The target is a tautomerase cis-CaaD-like domain-containing protein from Pleosporales.

Target sequence: MPLYTVHHAFPLYPEQRSALATAITSLHCTTFRAPSIFVNVTFHPATPTFIGGREVQSNAIIAHMRPRPNKAPGTLDNLTLELLTIWDQVFNTSGWAIPGSIQNPEALHTVFIMEDIVSGAEQGFLLPTAGNDEAWVQQNIDEFEKRAEEGDEGMKVLVKESEEGLGKGRPWGQEFGRRGSQDTLVQGD

Starting minibinder sequence: MKTERERLLEIAQGIYEFARDLDYEAAEYLQDHDDEYSPDAYEQAGIASDIMKESFRIIQALKAMQ

Folding the sequences together gives this model.
Amino acid sequence: MPLYTVHHAFPLYPEQRSALATAITSLHCTTFRAPSIFVNVTFHPATPTFIGGREVQSNAIIAHMRPRPNKAPGTLDNLTLELLTIWDQVFNTSGWAIPGSIQNPEALHTVFIMEDIVSGAEQGFLLPTAGNDEAWVQQNIDEFEKRAEEGDEGMKVLVKESEEGLGKGRPWGQEFGRRGSQDTLVQGD
Amino acid sequence: MKTERERLLEIAQGIYEFARDLDYEAAEYLQDHDDEYSPDAYEQAGIASDIMKESFRIIQALKAMQ
Repeated sequence: MPLYTVHHAFPLYPEQRSALATAITSLHCTTFRAPSIFVNVTFHPATPTFIGGREVQSNAIIAHMRPRPNKAPGTLDNLTLELLTIWDQVFNTSGWAIPGSIQNPEALHTVFIMEDIVSGAEQGFLLPTAGNDEAWVQQNIDEFEKRAEEGDEGMKVLVKESEEGLGKGRPWGQEFGRRGSQDTLVQGD
Repeated sequence: MKTERERLLEIAQGIYEFARDLDYEAAEYLQDHDDEYSPDAYEQAGIASDIMKESFRIIQALKAMQ
């Protein structure tokens, strides 16, 4: 139900796009107990960008989501820090790039989180108010199961997630592995 | 052989990850108990978030020390 727009000023390989999309999806689902099939991630080659009135090359993630008034303290700030961490893990070929610097062309310079999705629809379903996702999934479970039986792979995943509990899936970053800092440093990277 | 900077980075990253786990636990508890007053979980979430922010600042400062 969120939309994460990734703006990148340098070319991405297909595996980098997949890695970033997977990590963002897992992060969102565990943070907000959301069904993974409704997490949207799009990739946009950067257009002319001005910061402080000067044209620069910069990378950004703009996250759009439903408003949640009853969030735990710091939820959105922590989400921002995690997006910065995910970016560094995907693109950090030298290990310890200076994060966020405009002089580093591969850095994530900007993250904005927008609580601005007040209404929407996905795959023909009107979206619920944030926090009603589990009830909404159960209200539609027969149609989700029907589409899964008809071969919709995303609906198969959704049905499984509904049985296990939303947000109980794989932690973000598990597909990359957390770089063991000792192993990385011993190898001289 | 690790430099002092590299050793301090490992420590700060460990603190960040520990605080993130505490934050996740508190947030999960609050979502499971959204019909209750849960002051201890709210306090834990706030403290964990503050530690994440400060350890992240330390990580960035250490990376910039080249």

Every structure and effect described here comes from a computed prediction of the interface, and none has been measured.

The starting binder is the first template, meaning the best design so far, against which the next is judged. Its G46, in helix 2, only grazes the target's P73. Should I prioritize G46Q when choosing which binders to make?

There is no particular reason to, as predicted binding is about the same. Q46 rests against P73, but the added contact brings no clear benefit here, and the template keeps its glycine.

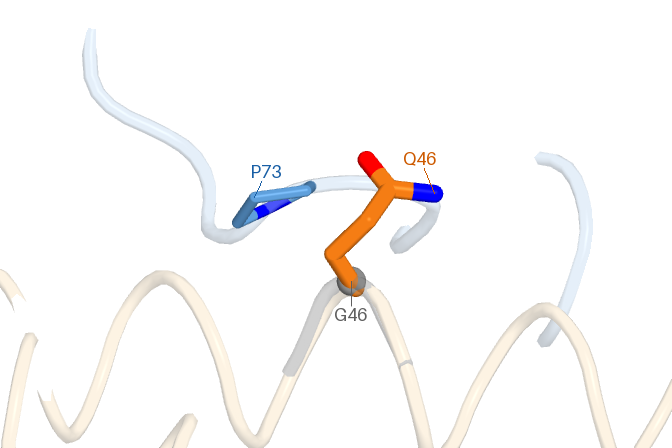
G46Q beside the target's P73, with the old side chain gray, the new one orange and target residues blue. Here and below, any dashes link polar atoms that lie close in one sampled model; some don't hold up in repeat predictions, and the text doesn't count them.

The binder's Y16, in helix 1, lies against the target's L81 and E82 and hydrogen-bonds to E82. Is Y16M deleterious to binding of the target?

Yes, it is predicted to be severely deleterious and is dropped. The binder can no longer be placed reliably on the target. Methionine is hydrophobic but has neither ring nor hydroxyl, so this site probably needs tyrosine's flat surface, its hydrogen bond or both.

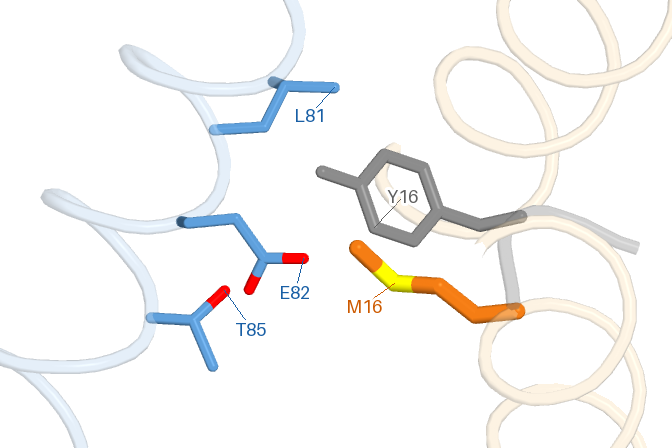
Y16M with the target's L81, E82 and T85.

In binder helix 1, E17 touches the target's R178, and E28 forms salt bridges with the target's R33 and K168. In helix 2, Y42 meets the target's P73, while K63 pairs with the target's D88 and touches P99. If E17W, E28N, Y42S and K63R were made together, would binding suffer?

No, predicted binding would actually improve, and this design becomes the template. W17 lies against the target's T85, W172, F176 and G177, N28 hydrogen-bonds to R33, and S42 only skims P73. R63 keeps the D88 salt bridge, hydrogen-bonds to the S94 backbone and contacts S94, A97 and P99. The binder's R20 also gains a hydrogen bond to the target's W172 backbone, and its Y24 reaches P171. Burying tryptophan among aromatic residues is a plausible source of the gain, but no single mutation can be credited.

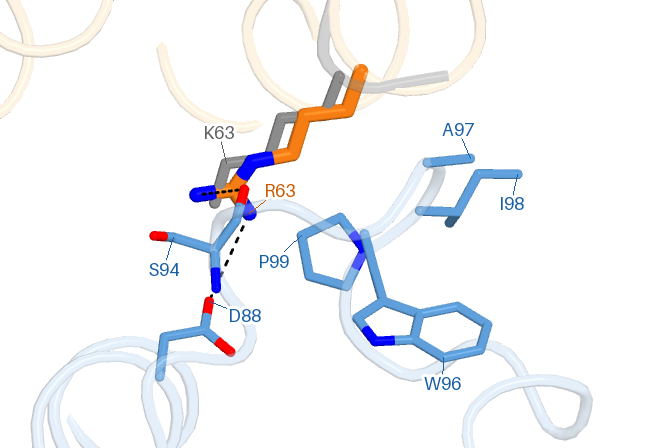
K63R with the target's D88, S94, A97 and P99.

The binder's F56, in helix 2, sits against L81 and L84 on a target helix. Should I prioritize F56M?

No, deprioritize it, because predicted binding falls. M56 keeps L81 but loses L84. A flexible, narrower side chain seems to cover this pair of leucines less well than the phenyl ring does.

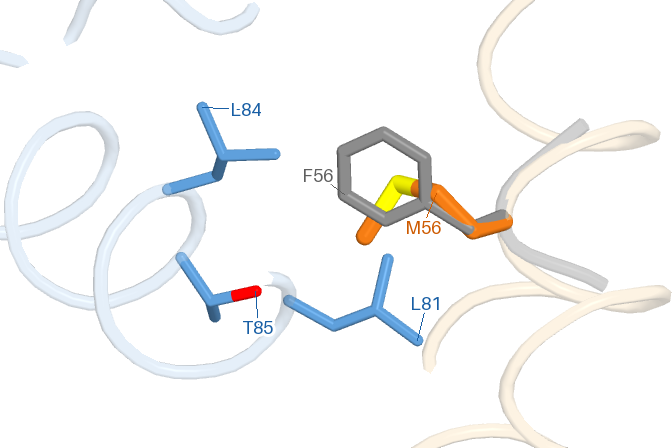
F56M with the target's L81, L84 and T85.

In binder helix 1, Y24 lies against the target's T30 and P171, and E25 has no consistent partner. In helix 2, M52 touches the target's N78, and Q60 brushes its I98 and P99. Is the combination of Y24H, E25I, M52E and Q60E deleterious?

Yes, the prediction is much worse, with no dependable binding arrangement, and the set is discarded. Histidine offers less surface than tyrosine, and E52 could bring negative charge near the target's acidic D77 and E82. Either might hurt, but the causes cannot be separated.

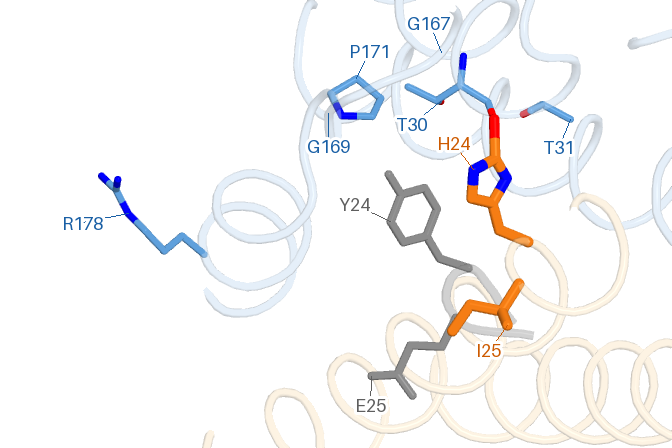
Y24H and E25I with target residues including T30, T31, P171 and R178.

The template still has F56 against the target's L81 and L84. If F56A were made, would binding suffer?

Yes, modelled binding would suffer, so F56 stays. A56 makes only glancing contact with the target's L81 and W96. The binder's Y16 and I59 now meet W96, while its R63 loses P99. As with methionine, the contact with L84 disappears, which suggests that spanning both leucines matters.

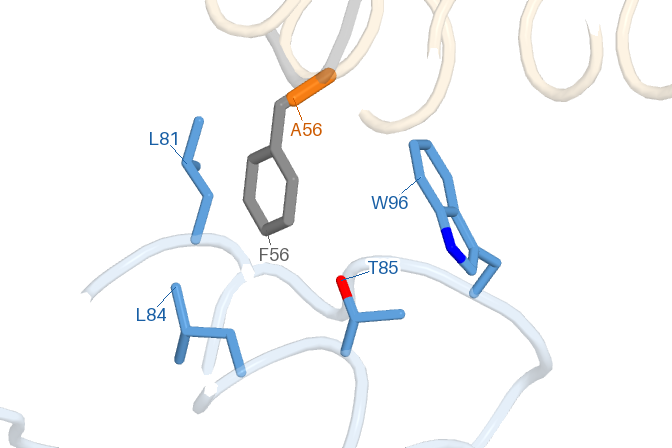
F56A with the target's L81, L84, T85 and W96.

The binder's D23 and N28, in helix 1, hydrogen-bond to the target's N78 and R33, respectively. Its M52 touches N78, and its F56 covers L81 and L84. Should I prioritize a design with D23S, N28I, M52Y and F56Y?

No, predicted binding falls, and the template stands. S23 keeps the bond to N78, while I28 touches R33 without hydrogen bonding. Y52 meets N78 and L81 and bonds to E82, and Y56 contacts L81 and P99 but not L84. The binder's Y16 loses its own bond to E82, and its W17 loses W172. The new tyrosines may disturb established contacts, though no mutation is tested alone here.

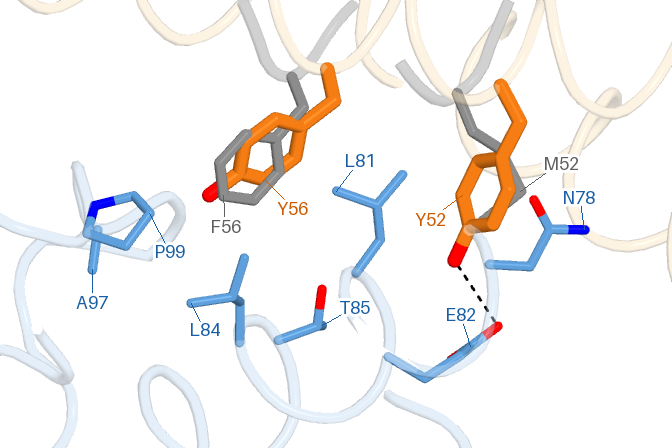
F56Y and M52Y with target residues including N78, L81, E82, L84 and P99.

The binder's Y24 rests on the target's T30 and P171, and its Q31 on R33. In helix 2, K53 forms a salt bridge with the target's D77, while R63 pairs with D88 and contacts S94, A97 and P99. Are Y24N, Q31I, K53V and R63K deleterious together?

Yes, they are predicted to be highly deleterious and are not kept. No trustworthy complex emerges. Removing the ring at binder position 24 and the charge at 53 could each be costly, but the blame cannot be assigned from this design.

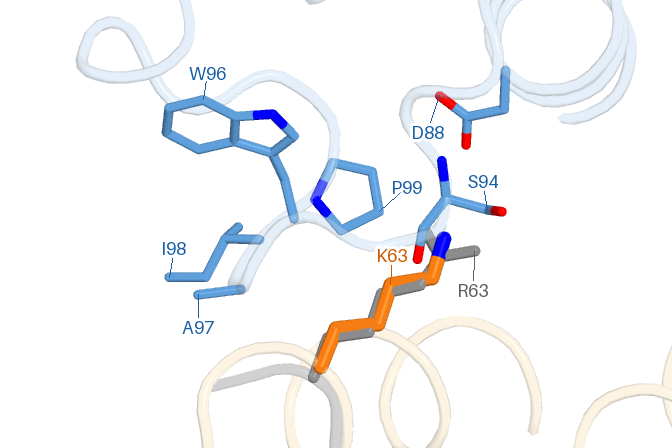
R63K overlaid on the template's pose, with the target's D88, S94, A97 and P99.

The binder's Q31, in helix 1, leans on R33 in a target loop. If Q31I were made alone, would binding suffer?

No, it is expected to hold steady, and the template retains Q31. I31 also leans on R33, so this contact seems not to require an amide. Q31I alone is therefore unlikely to explain the previous design's result.

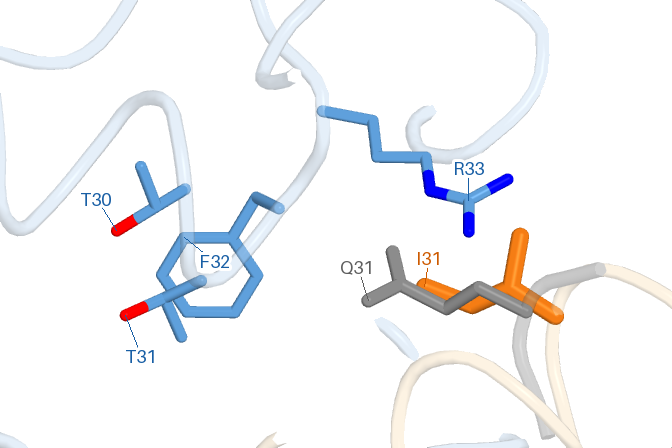
Q31I with the target's T30, T31, F32 and R33.

In the current template, Y16 hydrogen-bonds to the target's E82 and T85. In binder helix 2, G46 grazes the target's P73, M52 touches N78, and A64 makes a backbone-to-backbone hydrogen bond with A97. Should I prioritize Y16K, G46K, M52Y and A64I together?

No, predicted binding falls sharply, and the set is dropped. The binder's position on the target becomes uncertain. Lysine could in principle pair with E82, but the earlier Y16M result makes the loss of tyrosine a leading suspect. The other mutations may contribute.

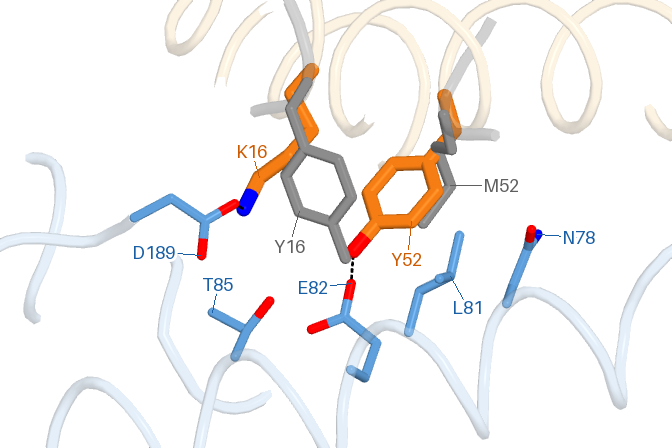
M52Y and Y16K with target residues including N78, L81, E82 and T85.

The ring of the binder's Y24 lies against the target's T30 and P171. Is Y24Q deleterious?

Yes, modelled binding weakens, so Y24 remains. Q24 hydrogen-bonds to the T30 backbone but gives up the packing against both residues. A broad ring apparently serves better than a small polar group, which also fits the results of the designs containing Y24H and Y24N.

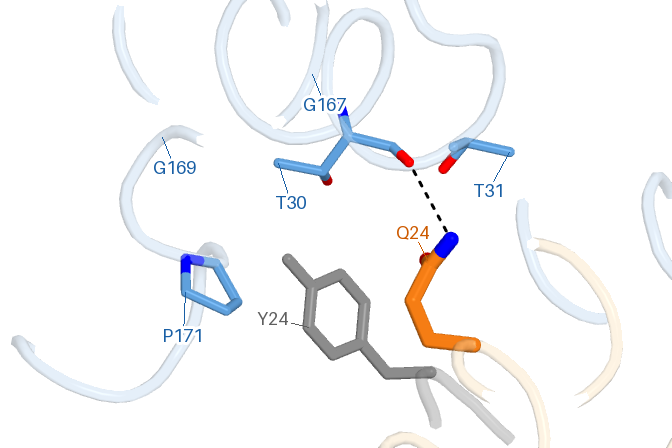
Y24Q with target residues including T30, T31 and P171.

The binder's R20, in helix 1, lies along the target's E82, forms a salt bridge with it and hydrogen-bonds to the W172 backbone. If R20V were made, would binding suffer?

Yes, it is predicted to suffer, and the mutation is rejected. V20 still touches E82 but can make neither polar interaction. Arginine's length and charged tip probably let it link the target helix to the loop carrying W172.

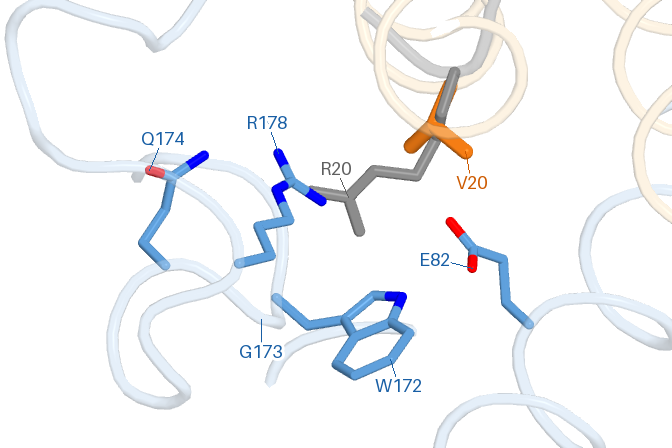
R20V with target residues including E82, W172 and G173.

The binder's D32, in helix 1, forms salt bridges with the target's R33 and K168. Should I prioritize D32L?

No, deprioritize it, as computed binding falls. L32 is left with only faint contact to R33. The binder's Y24 exchanges its P171 contact for a hydrogen bond to the target's G167 backbone, and the binder's N28 loses its backbone bond to R33. This basic patch likely favors an acidic partner, which may also steady neighboring contacts.

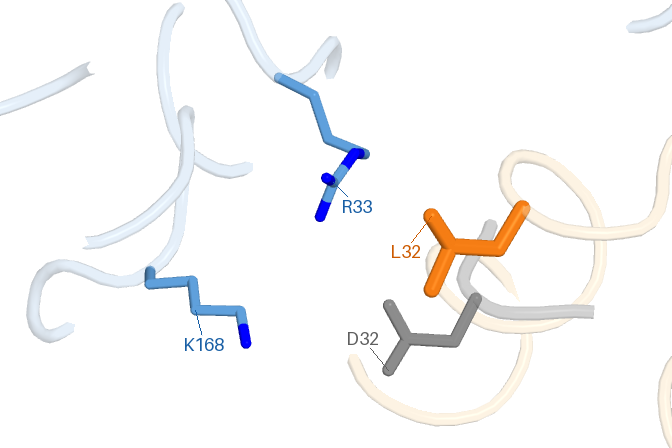
D32L with the target's R33 and K168.

The binder's G46 still only grazes the target's P73, but the template now carries E17W, E28N, Y42S and K63R. Is G46Q deleterious in this setting?

No, it is predicted to be advantageous, and this design becomes the template. Q46 rests against P73, just as when the mutation was neutral, so its contacts do not explain the difference. One possibility is that covering P73 matters more once the binder's Y42 has been shortened to serine.

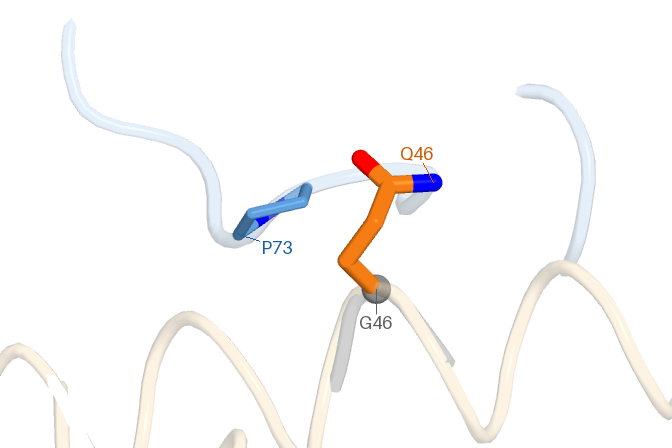
G46Q next to the target's P73.

The binder's Q13, in helix 1, has no lasting contact with the target. If Q13E were made, would binding suffer?

Yes, predicted binding would suffer, and Q13 stays. E13 also lacks a steady partner. The binder's W17 gains contact with the target's G177 and its Q31 bonds to the T31 backbone, while its R20 loses a bond to the G173 backbone. These scattered changes offer no clear explanation.

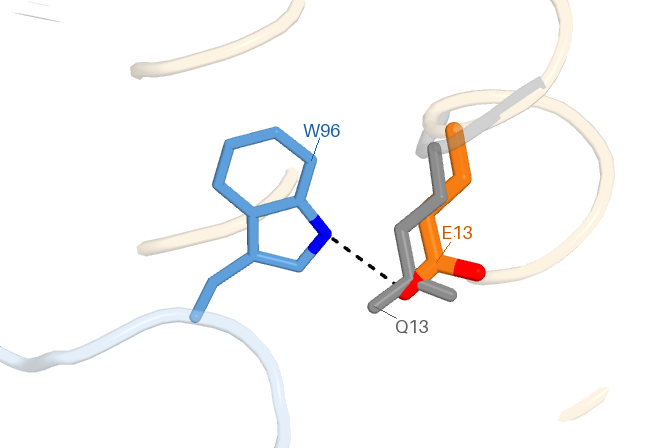
Q13E with the target's W96.

The binder's D23, in helix 1, hydrogen-bonds to the target's N78. Should I prioritize D23W?

Yes, prioritize it, because predicted binding rises greatly. This design becomes the template. W23 lies against the target's T75 and N78 and hydrogen-bonds to the P73 backbone. The binder shifts, so that its W17 meets the target's G177 and its Y24 both touches and bonds to T30. Lost along the way are the bonds from binder R20 to the G173 backbone and from binder N28 to R33, and the contact of binder Q60 with P99. Tryptophan probably suits this site because it buries a broad surface while its ring NH satisfies a backbone carbonyl.

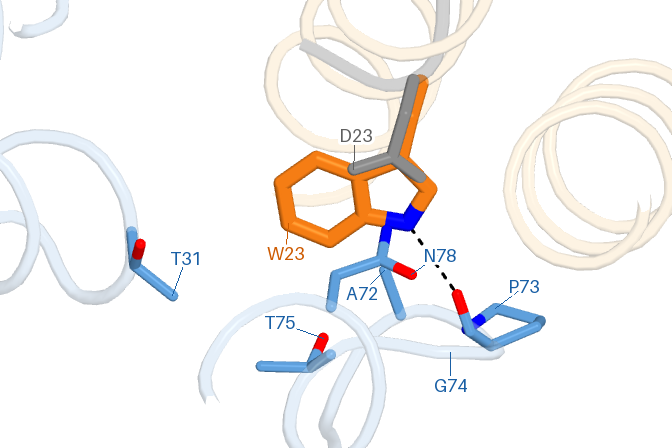
D23W with target residues including P73, T75 and N78.

The binder's R63 now forms a salt bridge with the target's D88, hydrogen-bonds to the T93 backbone and touches S94 and P99. Is R63K alone deleterious?

No, it is predicted to be neutral, and the template keeps R63. K63 retains only the D88 salt bridge. The binder's A64 loses its backbone bond to the target's A97, while its N28 regains a bond to R33. Positive charge facing D88 seems sufficient here, and arginine's extra contacts appear dispensable.

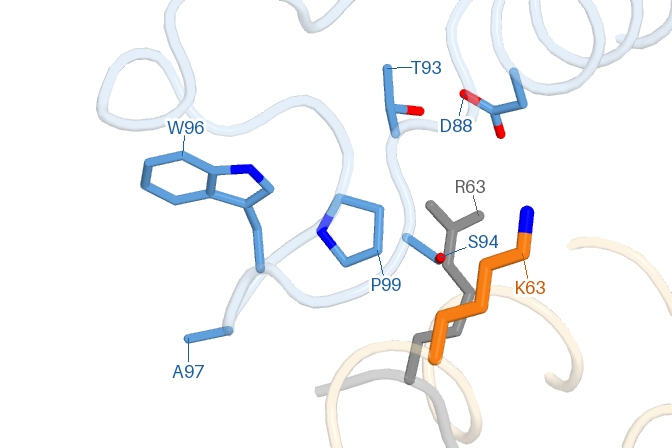
R63K with target residues including D88, T93, S94 and P99.

The binder's A45, in helix 2, sits against the target's P73. If A45E were made, would binding suffer?

Yes, modelled binding would suffer badly, so A45 stays. E45 touches the target's A72 and hydrogen-bonds to the G74 backbone, and the binder's N28 regains its bond to R33. However, binder W23 loses its bond to the P73 backbone, L30 loses A72, and Q46 loses P73. The larger, charged side chain probably crowds this target loop away from its binder partners.

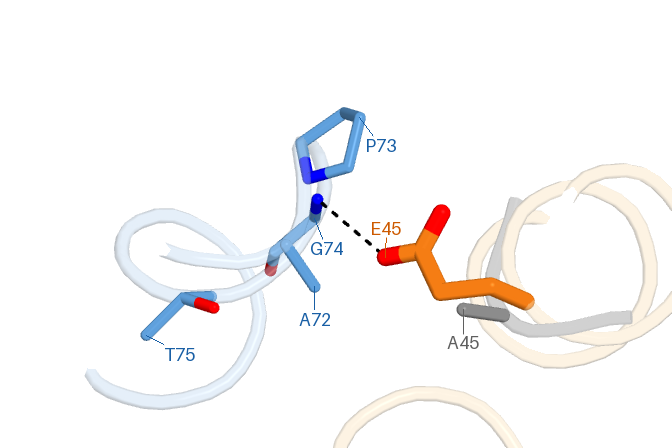
A45E with the target's A72, P73, G74 and T75.

The best design overall is the one completed by D23W, which also carries E17W, E28N, Y42S, G46Q and K63R. It is predicted to bind far better than the start, with a confidently modelled interface.

Final sequence: MKTERERLLEIAQGIYWFARDLWYEAANYLQDHDDEYSPDASEQAQIASDIMKESFRIIQALRAMQ

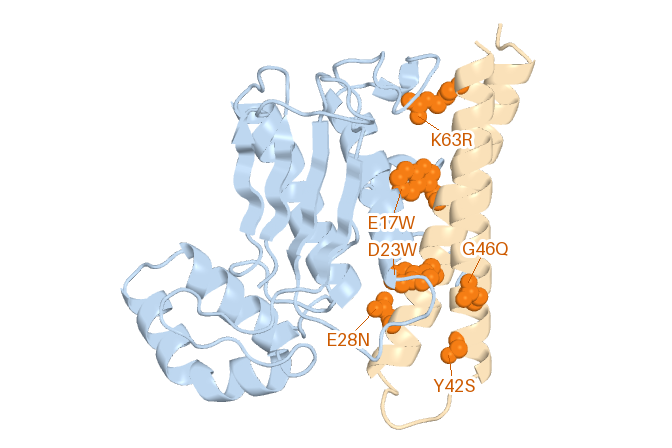
The final complex, with the target pale blue, the binder pale orange and side chains that differ from the start as orange spheres.

The predictions favor a binder with aromatic side chains at several sites. Tryptophan at binder position 23, beside the target's P73, T75 and N78, brings the largest gain from a single mutation. Y16 against the target's L81 and E82, Y24 against T30 and P171, and F56 across L81 and L84 each outperform the replacements tried. W17 meets the target's W172 and F176, although its benefit is never isolated.

Among charged residues, the predictions favor binder R20 facing the target's E82, an acid at binder position 32 facing R33 and K168, and either arginine or lysine at 63 facing D88. The binder's K53 pairs with the target's D77 but is not tested alone. Beside the target's P73, they favor a small residue at binder position 45 and, depending on the other mutations present, glutamine at 46. Position 31 accepts glutamine or isoleucine.

The changes to avoid, on these predictions, are removing the rings at binder positions 16, 24 or 56, replacing the charges at 20 or 32 with hydrophobic residues, and placing glutamate at 45 or, for unclear reasons, at 13.